# A minibinder against a DUF3788 family protein

The starting design was an 87-residue helical minibinder, and its target was a DUF3788 family protein from an unclassified member of the candidate division Zixibacteria. All structures and binding effects described here were predicted, not measured.

Target sequence: MKNKKVTSKTLSNTLRIKSVKEVINSLPTEIQGLVFEIKSRMRKLEGVEEKVMYDGLAKEEVPAFNLGKRQLFHLHIESEKHGQVIAGTVSINVKDFEPYLMDSHAVSQNLKKTIASQKVYRGTKWVFIPLNNLDEVGEFLDLIKLKYEFYKFGGE

Starting binder: QPEEEEEEAAEELEGADFGEMSWPQILRYIYANSDDEEEAMRSLYSAYQRMISSGASESEVWAFRFFFRKFLRRVGSEEAKEILEEI

The binder presented two helices. On helix 1, Trp23 lay against the target's Trp126 and Phe128, while Leu27 and Tyr31 met its Leu57. Helix 3 brought Trp62, Ala63, Phe66 and Phe67 around the same Phe128. Farther along, the binder's Lys70 and Arg73 formed salt bridges with target glutamates.

## Trp62 to Ile

The binder's Trp62, on helix 3, rested on the target's Val85, Phe128 and Pro130. With Ile in its place, the variant was predicted to bind more tightly and became the current lead. Ile62 kept only the Phe128 contact, and the pose shifted. A compact branched side chain may have let the helix settle better than the broad indole did.

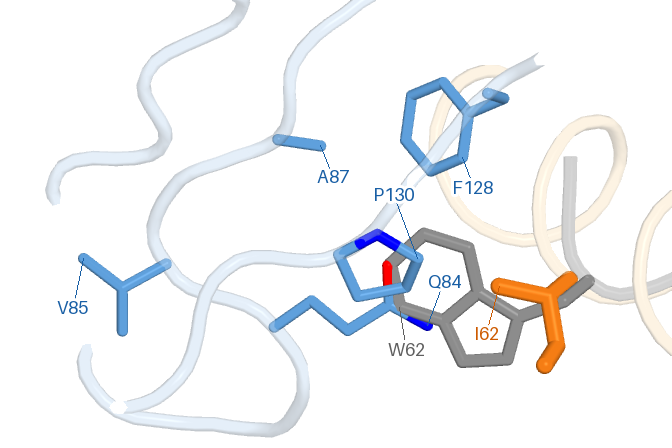
Trp62 to Ile beside target Val85, Phe128 and Pro130, with the old side chain gray, the new one orange and target residues blue. Throughout, dashed lines are the polar contacts of just the one model drawn; some don't hold up in repeat predictions, and the text doesn't count them.

## Pro24 to Thr

Pro24, on binder helix 1, touched the target's Trp126. Mutation to Thr left predicted affinity about level with the current lead and was not kept. Thr24 reached target Leu57 as well as Trp126, but binder Trp23 lost its contact with target Thr89, so gains and losses may have cancelled.

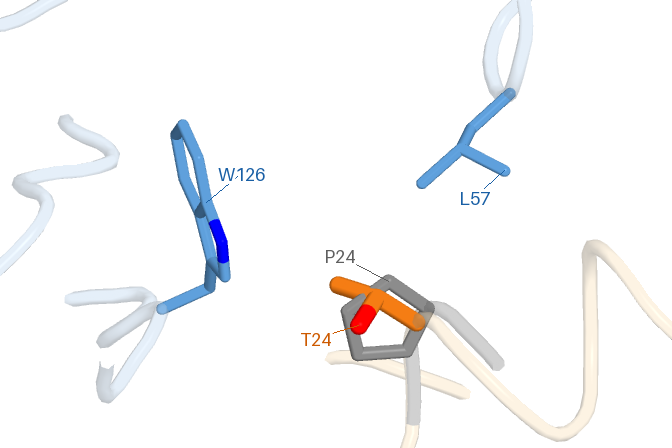
Pro24 to Thr, with target Leu57 and Trp126.

## Glu3 to Ser, Glu4 to Pro, Trp23 to Ala and Ser59 to Asn

The binder's Glu3 and Glu4 had no steady contacts. Its Trp23 lay on target Thr89, Trp126 and Phe128 and hydrogen-bonded to the Trp126 backbone, while Ser59, on helix 3, bonded to target Ser117 and Gln118. Owing to these mutations together, the modelled complex weakened, and the lead stood. Asn59 found new partners, but Ala23 had none. Losing the indole was the likeliest cause, although this variant did not isolate it.

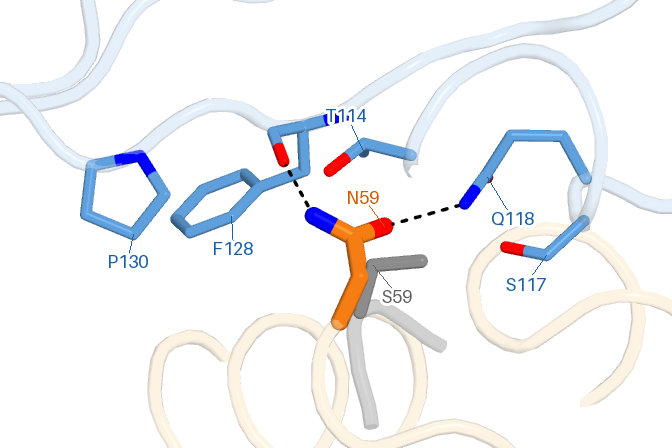
Ser59 to Asn, with target Thr114, Ser117, Gln118 and Phe128.

## Ser59 to Asn

Here the binder's Ser59, partner of target Ser117 and Gln118, was mutated alone. Per the model, recognition probably remained intact, and Ser stayed. Asn59 kept the Gln118 bond and exchanged Ser117 for a contact with Thr114 and a bond to the Phe128 backbone. The damage in the preceding variant therefore probably came from its other mutations.

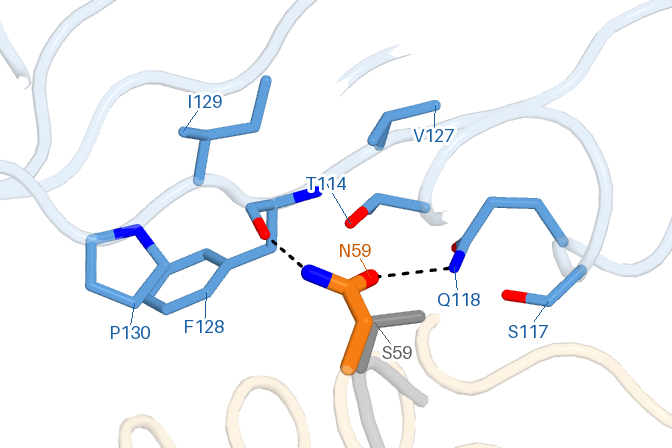
Ser59 to Asn, with target Thr114, Gln118 and Phe128.

## Glu7 to Lys, Leu27 to Gly, Tyr31 to His and Glu38 to Tyr

The binder's Leu27 and Tyr31 both covered target Leu57, whereas Glu7 only grazed target Arg122 and Glu38 had no steady partner. The combination was predicted to reduce affinity sharply and was dropped. Gly27 scarcely reached Leu57, and His31 merely brushed target Lys59. Uncovering the leucine plausibly cost hydrophobic burial, and glycine may also have destabilized helix 1.

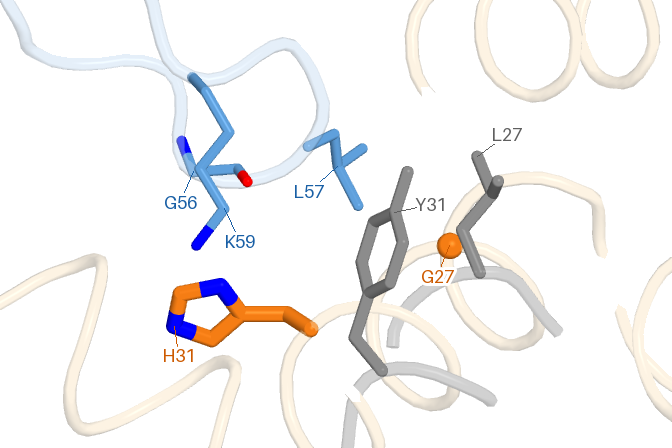
Tyr31 to His and Leu27 to Gly, with target Gly56, Leu57 and Lys59.

## Gln25 to Glu

Gln25, on binder helix 1, leaned on the target's Tyr121. The Glu variant was expected to bind about as tightly as the current lead, which was retained. Glu25 made the same contact, suggesting that the added charge mattered little there.

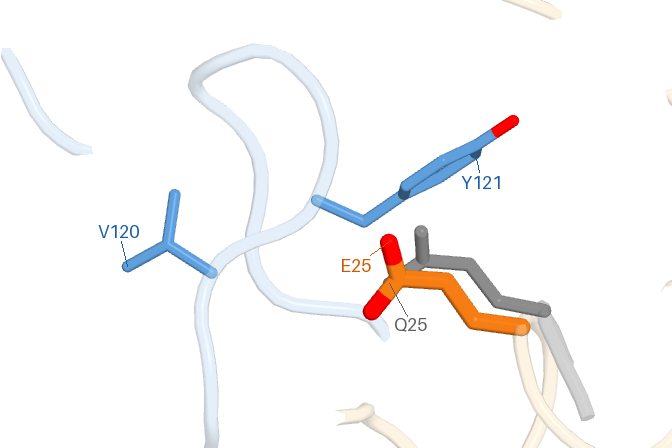
Gln25 to Glu, with target Val120 and Tyr121.

## Glu4 to Phe, Trp23 to Val, Phe66 to Leu and Lys70 to Asn

Besides the free Glu4 and the closely packed Trp23, this variant altered two residues of binder helix 3. Phe66 contacted target His76, Glu78 and Phe128, and Lys70 bridged target Glu60 and Glu78 while bonding to the Ile77 backbone. Predicted affinity fell far below the lead's, and the variant was discarded. No reliable pose emerged. Two aromatic rings and a positive charge had gone at once, so their shares could not be separated.

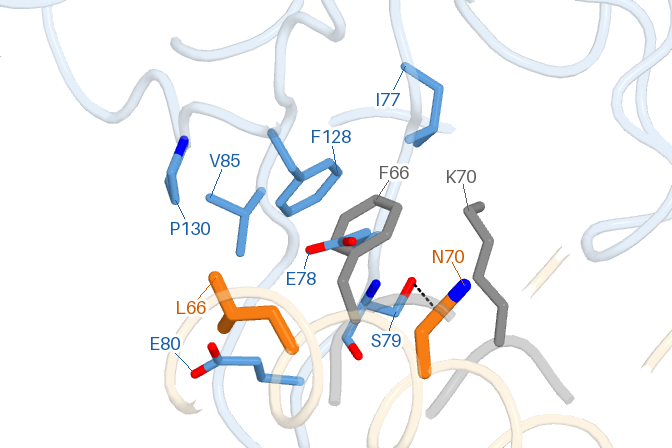
Phe66 to Leu and Lys70 to Asn, with target Ile77, Glu78 and Phe128.

## Glu5 to Gln, Glu37 to Asp, Lys70 to Val and Arg73 to Gln

The binder's Glu5 touched target Trp126, and Glu37 skimmed target Ser12. Its Lys70 and Arg73 shared target Glu78, with Lys70 also reaching Glu60 and Arg73 lying against Glu80. These mutations greatly weakened the computed complex and were not adopted. The variant could not be placed with confidence. Neither Val nor Gln can form a salt bridge, so the acidic patch probably lost its counter-charges.

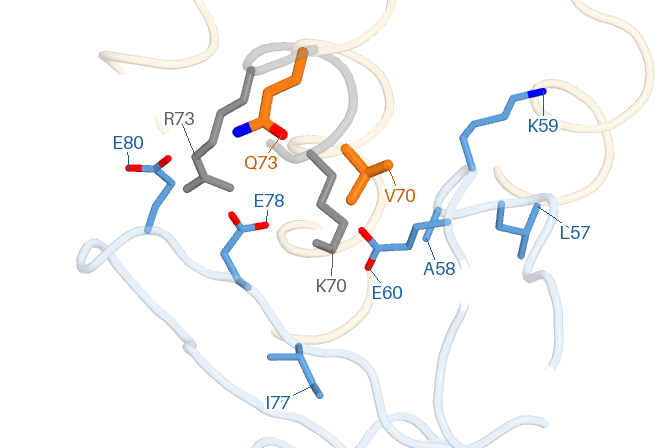
Lys70 to Val and Arg73 to Gln, overlaid on the lead's pose, with target Glu60, Glu78 and Glu80.

## Leu27 to Trp, Glu60 to Ile, Lys70 to Tyr and Arg73 to Lys

Binder Leu27 covered target Leu57, the binder's own Glu60 hydrogen-bonded to the backbone of target Lys119, and Lys70 and Arg73 faced the acidic patch. The model indicated severely impaired recognition, leaving the lead unchanged. The binding mode was again uncertain. Keeping a positive charge at position 73 was not enough, perhaps because Tyr70 lacked one, Trp27 was too bulky or Ile60 could not make the hydrogen bond.

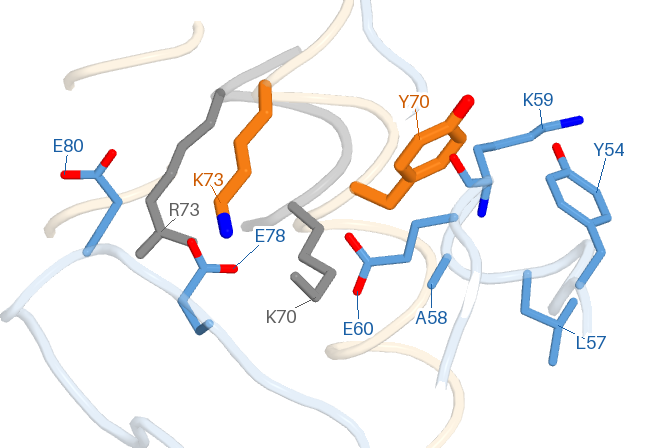
Lys70 to Tyr and Arg73 to Lys, overlaid on the lead's pose, with target Glu60, Glu78 and Glu80.

## Glu20 to Tyr

Glu20, in the binder loop before helix 1, had only glancing contact with target Lys119. Mutation to Tyr was roughly neutral for predicted affinity and was not carried forward. Tyr20 came no more into play, as befits a peripheral position.

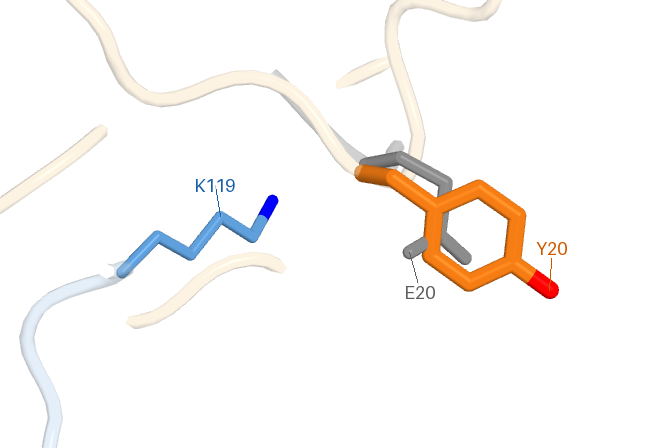
Glu20 to Tyr, with target Lys119.

## Glu5 to Arg

Glu5, in the binder's N-terminal loop, touched target Trp126. The Arg variant was modelled as binding about equally well, so the lead stayed. Arg5 had no steady partner, which suggested that the original contact contributed little.

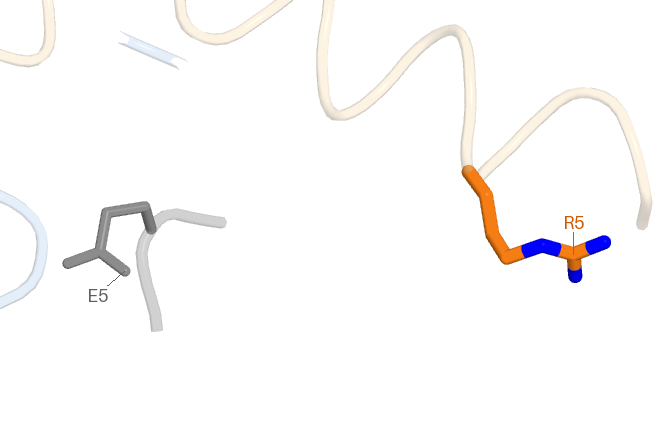
Glu5 to Arg, with the old binder overlaid on the new pose and no target residue near enough to draw.

## Glu8 to Lys

Glu8, in the same binder loop, rested against target Tyr121. With Lys there, predicted affinity showed no real departure from the lead, and Glu was kept. The contact disappeared, so this second charge reversal also pointed to a loosely engaged segment.

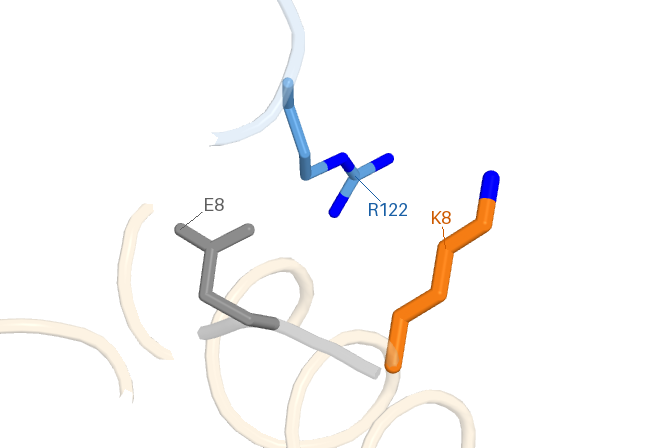
Glu8 to Lys, with the old binder overlaid on the new pose, near target Arg122.

## Phe66 to Leu

The binder's Phe66 sat against target His76, Glu78 and Phe128. Owing to this single mutation, the predicted complex weakened drastically, and Phe was retained. The variant had no dependable pose. Leucine is hydrophobic too, so the site probably needed the reach and flat face of a ring. This mutation could alone have accounted for the decline of the earlier combination containing it.

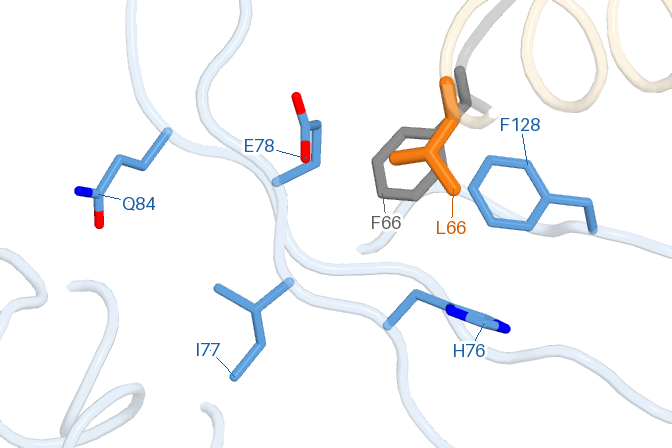
Phe66 to Leu, with target His76, Glu78 and Phe128.

## Pro2 to Phe, Ser22 to Ala, Gln25 to Glu and Glu82 to Ser

Binder Ser22, just before helix 1, touched target Lys119, and Gln25 touched target Tyr121. Pro2 and Glu82 had no steady partners. Per the model, the set probably enhanced recognition, and this variant became the current lead. The pose shifted, but Ala22 and Glu25 kept the same partners while Phe2 and Ser82 stayed free. These contacts did not explain the gain, and no single mutation could be credited; Glu25 alone had been neutral.

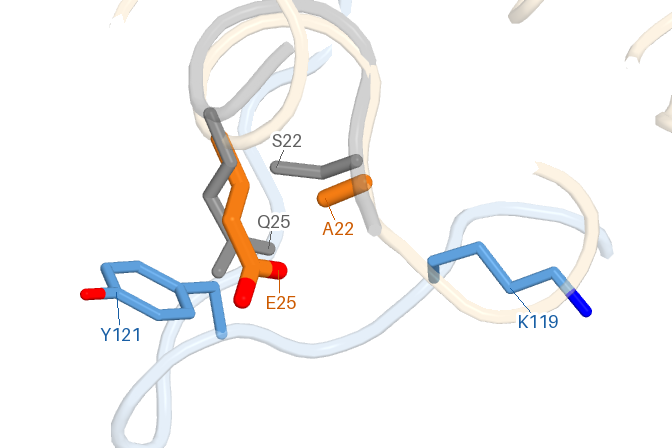
Ser22 to Ala and Gln25 to Glu, with target Lys119 and Tyr121.

## Ser59 to Asn in the current lead

The binder's Ser59 now hydrogen-bonded only to target Gln118. Mutation to Asn was predicted to be about neutral and was not kept. Asn59 preserved that bond and again added target Thr114 and the Phe128 backbone. Either small polar residue seemed adequate, and the extra contacts brought no evident benefit.

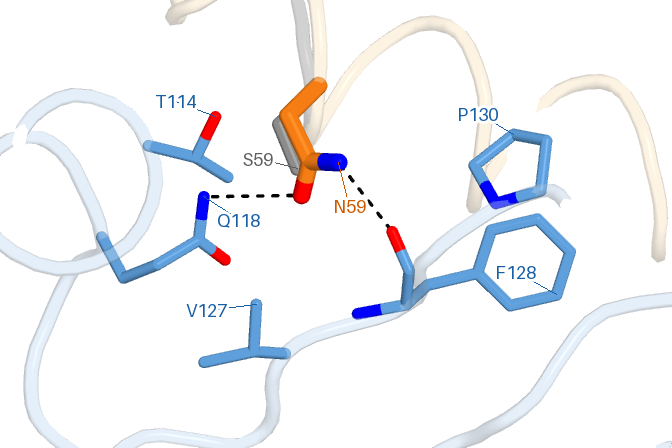
Ser59 to Asn, with target Thr114, Gln118 and Phe128.

## Trp23 to Ala

Binder Trp23 lay on target Trp126 and Phe128 and bonded to the Trp126 backbone. The Ala variant was a far looser binder in the prediction and was set aside. Ala23 made no steady contact, and binder Pro24 also left Trp126, while Ala22 and Glu60 lost their packing against target Lys119. The indole apparently anchored its neighbours too, supporting the earlier suspicion about this mutation.

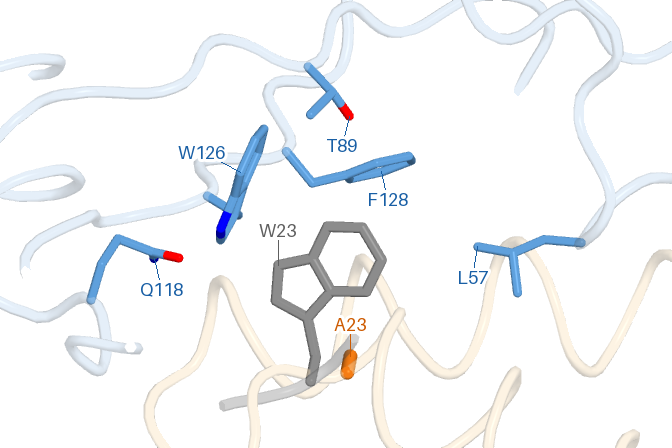
Trp23 to Ala, with target Thr89, Trp126 and Phe128.

## Glu4 to Asp, Trp23 to Phe, Asp35 to Trp and Glu60 to Gln

The binder's loop residues Glu4 and Asp35 had no steady contacts, whereas Trp23 and Glu60 bonded to the target backbone at Trp126 and Lys119, respectively. Predicted affinity declined steeply, and the lead held. No trustworthy pose was obtained. Phe is aromatic but smaller than Trp and lacks its hydrogen-bond donor, which may have mattered, though the other mutations could have contributed.

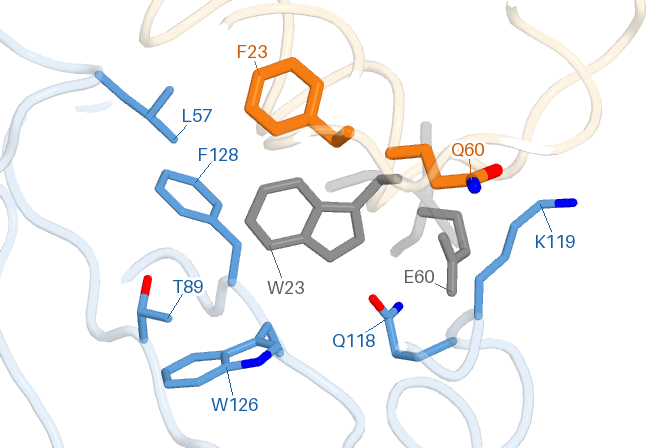
Trp23 to Phe and Glu60 to Gln, with target Lys119, Trp126 and Phe128.

## Met21 to Tyr, Pro24 to Met, Leu27 to Tyr and Arg74 to Thr

Binder Met21 grazed target Lys119, Pro24 touched Trp126, and Leu27 touched Leu57. On helix 3, Arg74 bonded to the target's Ala58 backbone and lay along Lys59. Together the mutations left the modelled complex much weaker, and they were rejected. The first three positions kept their partners, but Thr74 had none, and the unmutated Trp23 lost its hold on Trp126 and Phe128. Bulkier neighbours may have displaced it, compounding the loss of the arginine.

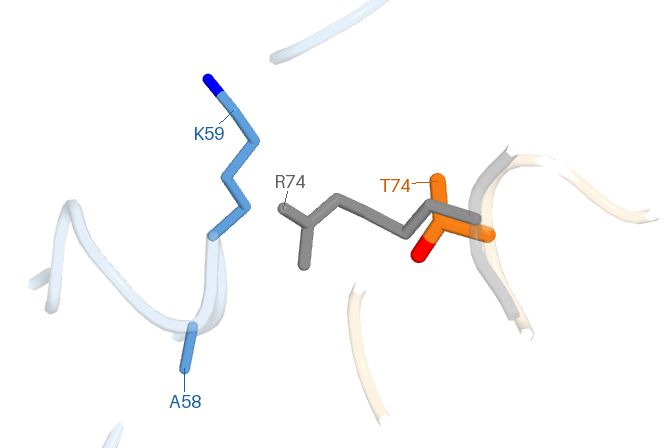
Arg74 to Thr, with target Ala58 and Lys59.

## The final design and what the target favors

The best design overall combined Trp62 to Ile with Pro2 to Phe, Ser22 to Ala, Gln25 to Glu and Glu82 to Ser. It was predicted to bind better than the start, with a confidently modelled interface.

Final binder: QFEEEEEEAAEELEGADFGEMAWPEILRYIYANSDDEEEAMRSLYSAYQRMISSGASESEVIAFRFFFRKFLRRVGSEEAKSILEEI

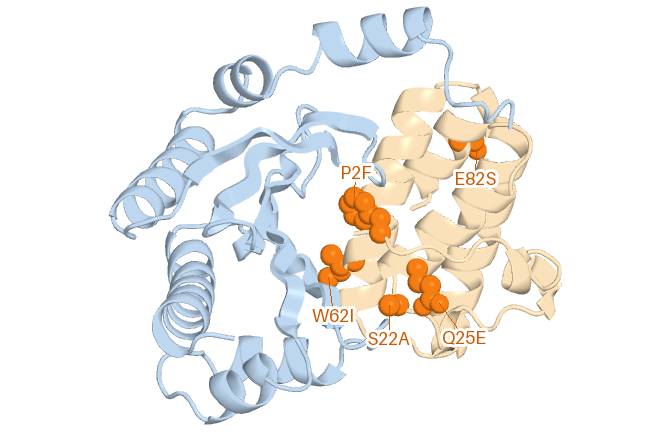
The final complex, with the target pale blue, the binder pale orange and side chains that differ from the start as orange spheres.

The predictions favor two aromatic anchors on the binder: Trp23 against target Trp126 and Phe128, and Phe66 against His76 and Phe128. Shrinking either alone was very costly in the model. Beside them, compact Ile is preferred to Trp at position 62. Binder Phe67 shares this surface but was never varied.

On the weaker evidence of combined mutations, the predictions also favor Leu27 over target Leu57, positive Lys70 and Arg73 facing the target's glutamates, and backbone hydrogen bonds from binder Glu60 and Arg74. Position 59 accepts Ser or Asn, and the single mutations tried at 5, 8, 20, 24 and 25 made little predicted difference. The changes to avoid are trimming the aromatic anchors and, more tentatively, crowding Trp23, uncovering target Leu57 or removing the positive charges opposite its acidic patch.